The target is a MoaD/ThiS family protein from a Candidatus Bathyarchaeota archaeon.

Target sequence: MKVKLKLYGDLKAKANKSEIELSMPKGSKVRDLLFIISKNFNEEFKEALLNSSGKLKPTIIMLVNGRNIDFINKLETQLADGDIISLVPAVFGG

Starting minibinder sequence: SEEEEEENEELVNLLVEFLKEASKQPKEALKVLKKSFRGEAKDPKGKEKLKEFAKRQLDSAKDKRPKQYKRFYKRFKEKGLLQ

Predicted complex (target, then binder):
Amino acid sequence: MKVKLKLYGDLKAKANKSEIELSMPKGSKVRDLLFIISKNFNEEFKEALLNSSGKLKPTIIMLVNGRNIDFINKLETQLADGDIISLVPAVFGG
Amino acid sequence: SEEEEEENEELVNLLVEFLKEASKQPKEALKVLKKSFRGEAKDPKGKEKLKEFAKRQLDSAKDKRPKQYKRFYKRFKEKGLLQ
């Protein structure tokens, strides 16, 4: 399946792209997406997005099709083909 | 109802205004967040979660953005967001 990352702010700058398309196994969850990012992206981008344990930094809002994953199932949020995942930095952590 | 829609828009605008003032969010990020907040506010359960999110954002700003915290605290309280 394919998903599209939309990057904002510092993430956009560090990736030098506003959008990234990723292929992943059908049935993948947000946690699997974060693992792919931790293994396949440059160190500056990873450090802007992830903490030292590989989890999403609390200052990053992740939206799946416009819905904050905190209001769905957080890391267990199920992803589907064609999902648009927006990563928005620079809010205060929860 | 039209009253609920106005209340929802006021909540969304207040939260967006706070995030604009308290963080260095670019305009395109604020637009995507505003659309997300509007969607959440349409559902009563989503609206309650949005209020909890708004409170956490304000509380998190207390130490790092004390001027914005003080300025917005009263407005959040007037909208019933601090209960």

All structures and binding changes described here are computed predictions, not laboratory measurements.

## Variant 1: positions 36 and 49

The first variant carries S to N at binder position 36 and K to E at 49, and its predicted binding is far weaker than that of the reference, the best design so far (here, the starting one).

In the reference, S36 touches target L63 and hydrogen-bonds to the backbone of target G66, while K49 lies against target F71. The variant cannot be placed reliably, so its contacts offer no explanation.

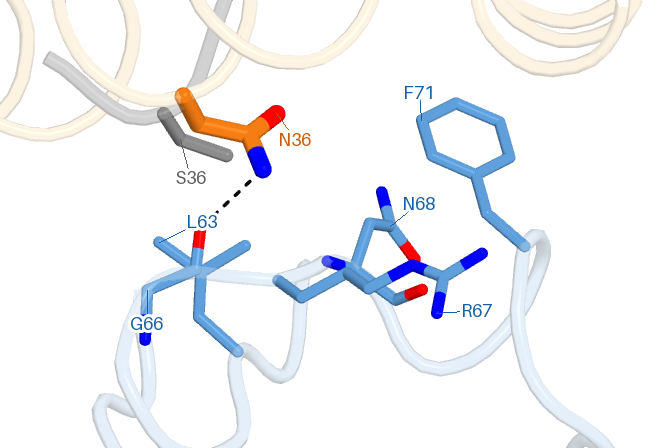
S to N at position 36 near target L63 and G66, with the old side chain gray, the new one orange and target residues blue. These views use one predicted model apiece and draw its polar contacts as dashes; the text goes by what most predictions agree on, which may be fewer bonds.

## Variant 2: positions 25 and 57

With Q to M at both positions 25 and 57, the binder is predicted to outperform the reference. Both replacements are kept.

Q25 hydrogen-bonds to the target backbone at P89 and A90; M25 gives up those bonds and rests on target V88 and A90. This nonpolar patch plausibly prefers a hydrophobic partner. Position 57 only grazes the target before and after, though its contribution cannot be separated.

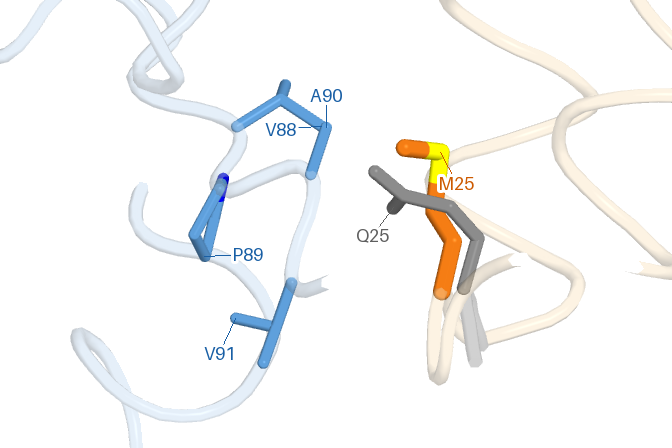
Q to M at position 25, beside target V88, P89 and A90.

## Variant 3: positions 22, 33, 50 and 65

For A to S at position 22, L to M at 33, L to A at 50 and R to N at 65, the predicted change in binding is a large decrease.

S22 and A50 barely reach their former partners, target F92 and F71 respectively. M33 loses target L63, and N65 loses a hydrogen bond to target G93. Thinner coverage of the two aromatic rings may be part of the cost.

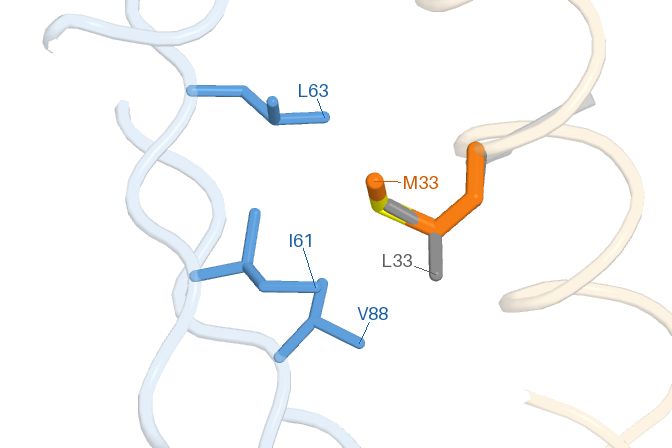
L to M at position 33, with target I61, L63 and V88.

## Variant 4: positions 29, 33 and 36

This variant combines A to I at position 29, L to E at 33 and S to N at 36, and its modelled binding is stronger. It becomes the reference.

Where A29 meets only target Y8, the larger I29 also reaches target L63 and V88, previously covered by L33. E33 instead hydrogen-bonds to target N68, and N36 keeps the bond to target G66 while adding target F71. Isoleucine seems to take over the hydrophobic role, freeing position 33 for a polar one. N36 also appears in variant 1, a reminder that a group's outcome does not judge each member.

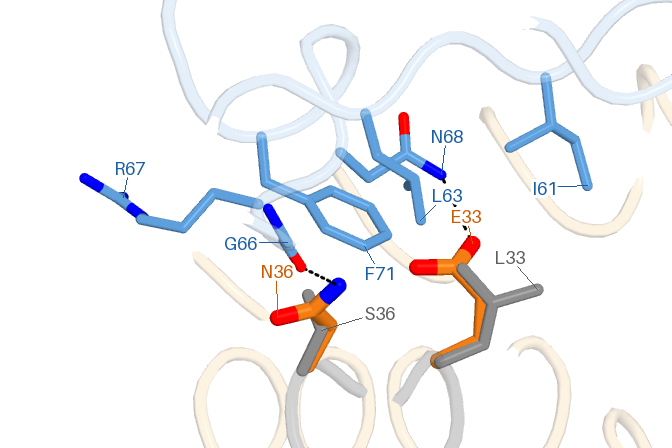
S to N at position 36 and L to E at 33 near target G66, N68 and F71, with the old binder laid onto the new pose.

## Variant 5: positions 28, 40, 53 and 56

With E to I at position 28, E to K at 40, F to Y at 53 and R to E at 56, the binder is predicted to fall far below the reference.

R56 forms a salt bridge with target D70 and hydrogen-bonds to the target backbone at P58 and I60. E56 loses these and brings a negative charge near that aspartate, a likely penalty. Y53 trades target I61 for a bond to target N68, K40 stays on target F71, and position 28 has little contact either way.

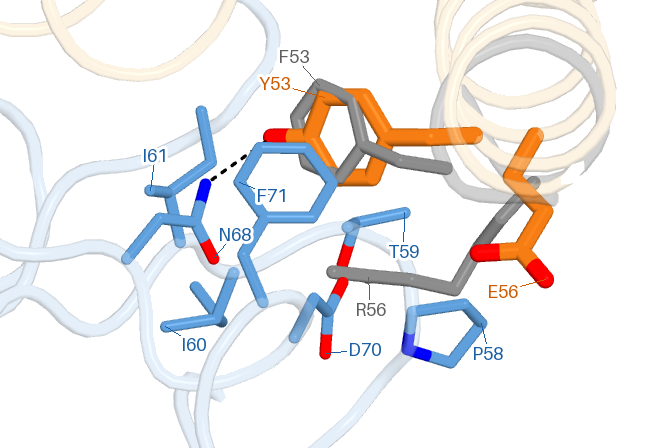
F to Y at position 53 and R to E at 56, near target P58, N68 and D70.

## Variant 6: positions 32, 53 and 65

For V to S at position 32, F to Q at 53 and R to W at 65, the computed effect is a steep drop in binding.

F53 spans target I61, D70 and F71, whereas Q53 retains only the last, and S32 loosens the contact with target G66. W65 gains a hold on target F92, apparently too little to offset the lost nonpolar surface.

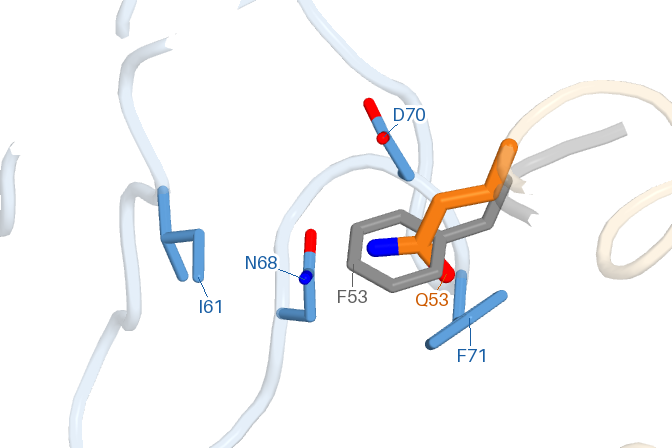
F to Q at position 53, with target I61, D70 and F71.

## Variant 7: positions 23, 32 and 56

Here the replacements are S to G at position 23, V to E at 32 and R to K at 56, and predicted binding is on par with the reference, which stays.

K56 loses arginine's backbone hydrogen bonds but keeps the salt bridge to target D70, suggesting that the charge matters more. G23 lets go of target A90 and V91, and position 32 shifts from target G66 to L63.

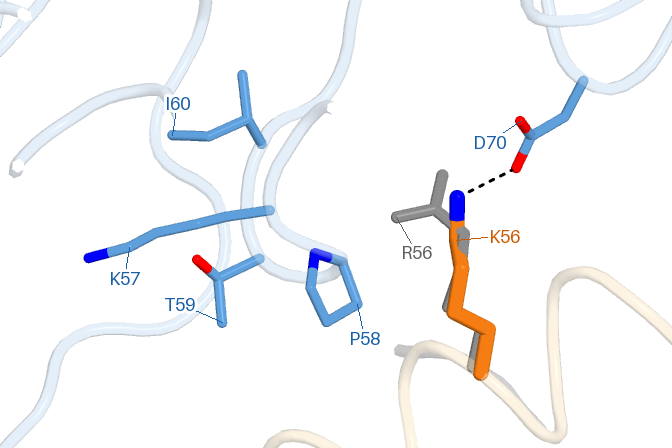
R to K at position 56, near target P58, I60 and D70.

## Variant 8: positions 26 and 57

With P to A at position 26 and M to H at 57, the binder is expected to underperform the reference by a wide margin.

A26 loses proline's contact with target Y8. H57 still touches target I61, but nearby R56 and S60 each lose a hydrogen bond to the target backbone. Either a looser loop or a polar ring on a hydrophobic spot could be responsible.

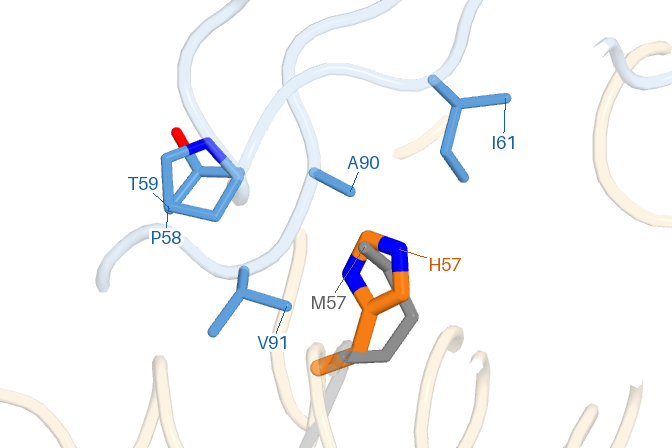
M to H at position 57, beside target P58, T59 and I61.

## Variant 9: positions 25, 39, 40 and 60

For M to I at position 25, G to R at 39, E to A at 40 and S to A at 60, the predicted change in binding is an increase. All four pass into the new reference.

I25 keeps target I61 and A90, and neighboring K24 gains a backbone-to-backbone hydrogen bond with target A90. A60 exchanges a bond to target P58 for contact with target F92, while A40 stays on target F71. R39 newly reaches target R67 despite their like charges. A better fit along the target's tail, A90 to F92, may explain the gain.

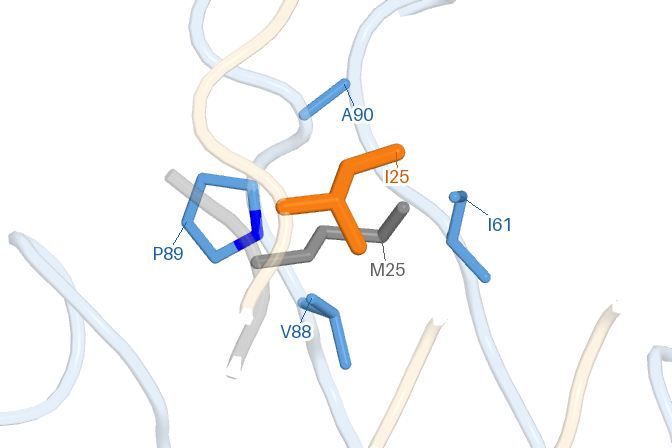
M to I at position 25, with target I61, V88 and A90.

## Variant 10: positions 23, 61 and 73

This variant has S to G at position 23, A to L at 61 and Y to E at 73, and its computed binding is about level with the reference. It is not adopted.

G23 mostly withdraws from target F92, but A22 gains a backbone bond there, perhaps compensating. L61 touches target F92 as alanine does, and position 73 remains outside the interface.

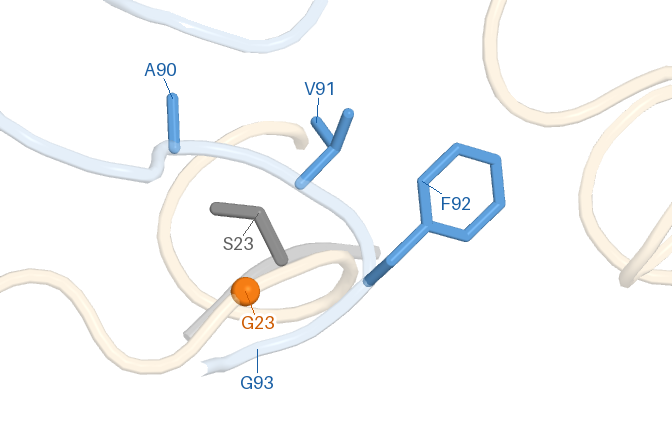
S to G at position 23, beside target A90, V91 and F92.

## Variant 11: positions 22, 33 and 56

With A to D at position 22, E to L at 33 and R to H at 56, the binder is predicted to trail far behind the reference.

No dependable pose emerges, so only the old contacts can guide us. Aspartate would put a charge beside target F92, leucine's side chain cannot hydrogen-bond to target N68, and mostly neutral histidine is a poor salt-bridge partner for target D70.

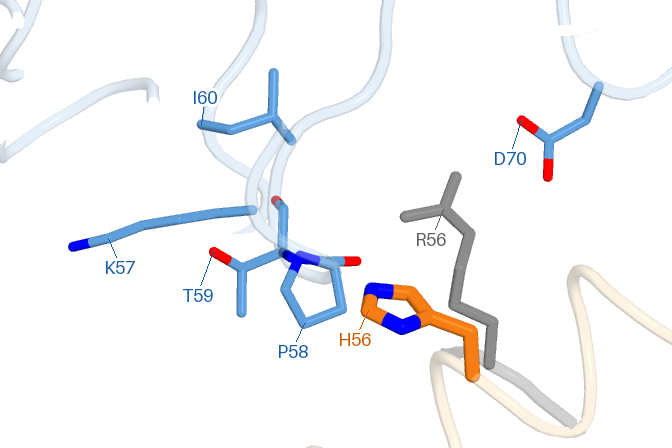
R to H at position 56 near target P58 and D70, with the variant laid onto the earlier design's pose.

## Variant 12: positions 24, 60 and 61

For K to L at position 24, A to L at 60 and A to R at 61, the modelled change in binding is essentially none, and the reference stands.

L24 keeps the backbone bond to target V91 but loses the one to A90. Both L60 and R61 stay on target F92, the first adding target P58 and T59, the second hydrogen-bonding to the tail's backbone. There seems to be room for larger side chains, without a net benefit.

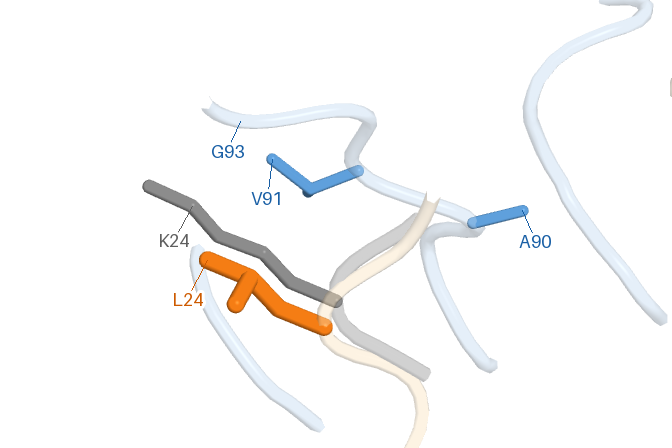
K to L at position 24, beside target A90, V91 and G93.

## Variant 13: positions 24, 32, 36 and 61

Here K to L at position 24 and A to R at 61 come with V to P at 32 and N to G at 36, and predicted binding is much weaker than the reference's.

P32 and G36 both lose target G66, L24 loses its backbone bonds, and R61 shifts to target V91. Since variant 12 tolerates L24 and R61, suspicion falls on proline and glycine, which tend to destabilize helices and here sit within the binder's second.

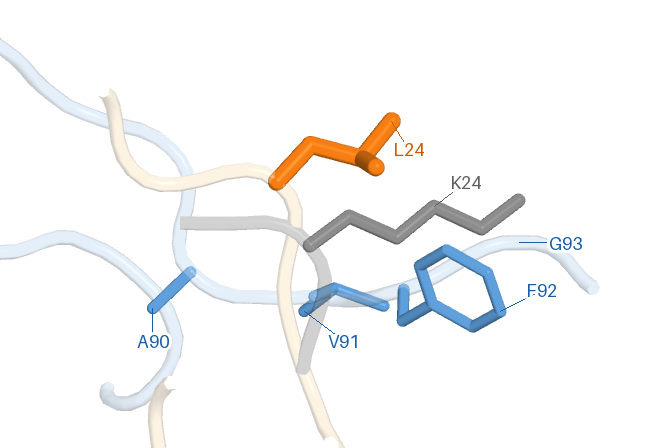
K to L at position 24, with target A90, V91 and F92.

## Variant 14: positions 33 and 60

With E to V at position 33 and A to V at 60, the binder is predicted to do far worse than the reference.

V33 loses the hydrogen bond to target N68 and only brushes target L63. V60 leaves target F92 for P58, T59 and V91, and binder K24 loses its backbone pairing with the tail. Either disruption could matter.

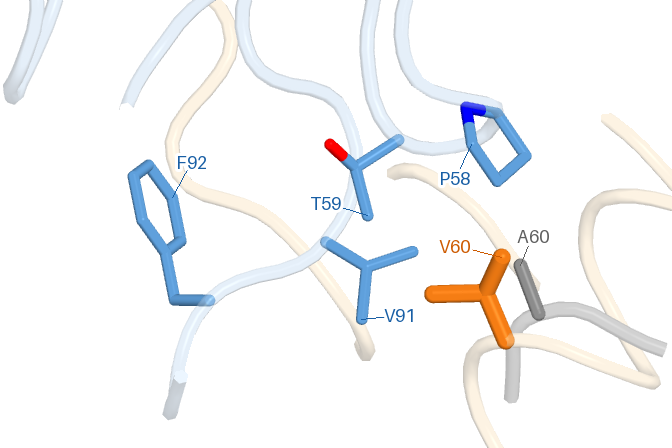
A to V at position 60, among target P58, T59, V91 and F92.

## Variant 15: positions 23, 29 and 56

For S to L at position 23, I to V at 29 and R to P at 56, the expected change in binding is a decrease.

P56 still touches target P58 but loses the salt bridge and hydrogen bonds, and may distort the binder's third helix. The shorter V29 no longer reaches target L63. L23 adds contacts along the tail, seemingly without making up the difference.

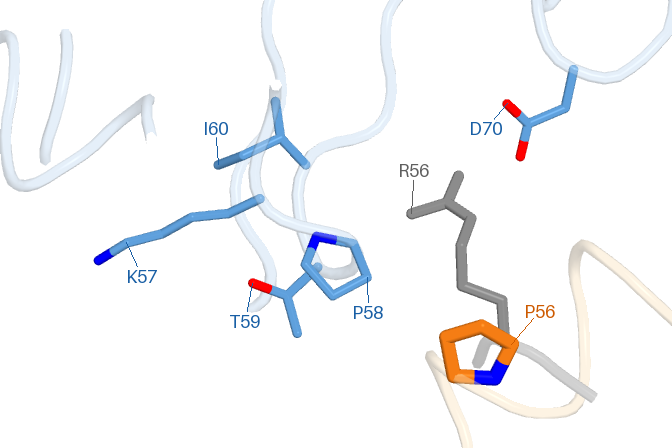
R to P at position 56, near target P58, I60 and D70.

## Variant 16: positions 22 and 33

This variant pairs A to V at position 22 with E to R at 33, and its computed binding is far weaker than the reference's.

Its placement is too uncertain to read contacts from. Valine might crowd target F92, or arginine might fail to reproduce glutamate's bond to target N68, but both ideas are conjecture.

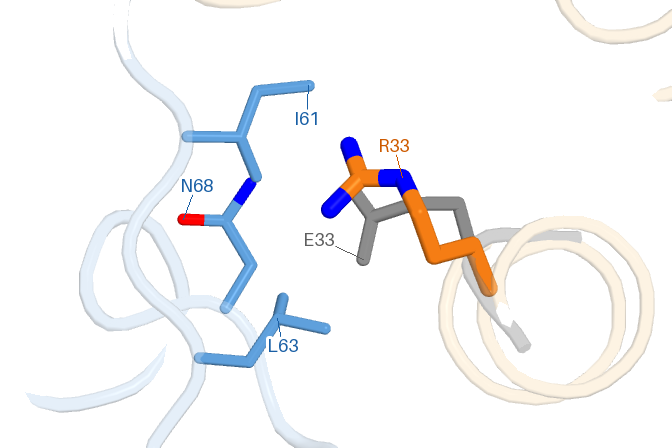
E to R at position 33, with target I61, L63 and N68.

## Variant 17: positions 36, 39 and 60

With N to S at position 36, R to G at 39 and A to S at 60, the binder is predicted to underperform the reference.

All three restore starting residues. S36 keeps target F71 but loses the bond to target G66, and G39 leaves target R67. S60 regains its bond to target P58, which apparently does not repay those losses.

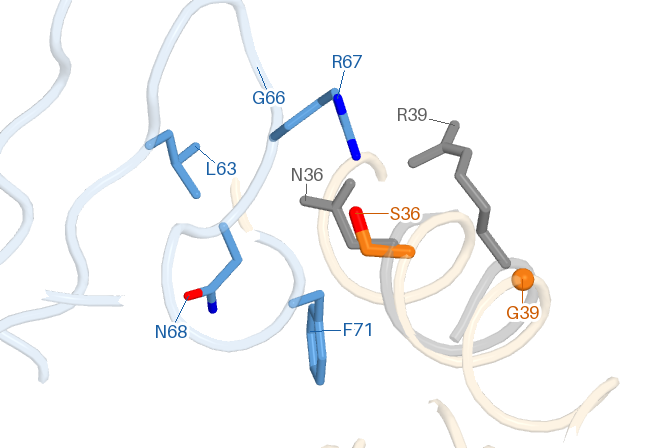
N to S at position 36 and R to G at 39, near target G66, R67 and F71.

## What the predictions favor

Variant 9, which includes the replacements of variants 2 and 4, is the best overall. Its modelled interface is confident, and its predicted binding is far stronger than the starting design's.

Final sequence: SEEEEEENEELVNLLVEFLKEASKIPKEILKVEKKNFRRAAKDPKGKEKLKEFAKRMLDAAKDKRPKQYKRFYKRFKEKGLLQ

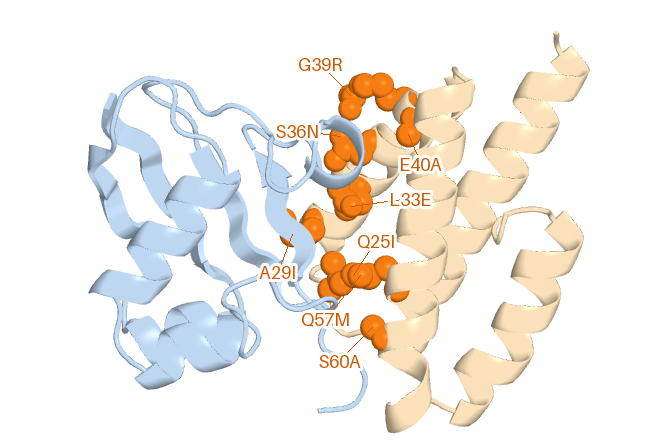
The final complex, with the target pale blue, the binder pale orange and side chains that differ from the start as orange spheres.

Because every variant changes several residues, preferences at single positions are inferences. The predictions favor hydrophobic side chains at binder positions 25, 29 and 53, here two isoleucines and a phenylalanine, covering target Y8, I61, L63, V88 and A90. They also favor surrounding target F71 with binder F37, L50 and F53, and target F92 with binder F18, A22, A60 and A61. Alanine suffices at 60 and 61, although leucine and arginine together are tolerated.

Around these patches, the favored polar contacts are a positive charge at 56 for target D70, glutamate at 33 for target N68 once binder I29 is present, asparagine at 36 for the backbone of target G66, and backbone pairing between position 24 and the target's tail.

The predictions argue against removing or reversing the charge at 56, making 53 more polar, replacing alanine at 22 or the established glutamate at 33, and putting proline or glycine into the contacting helices.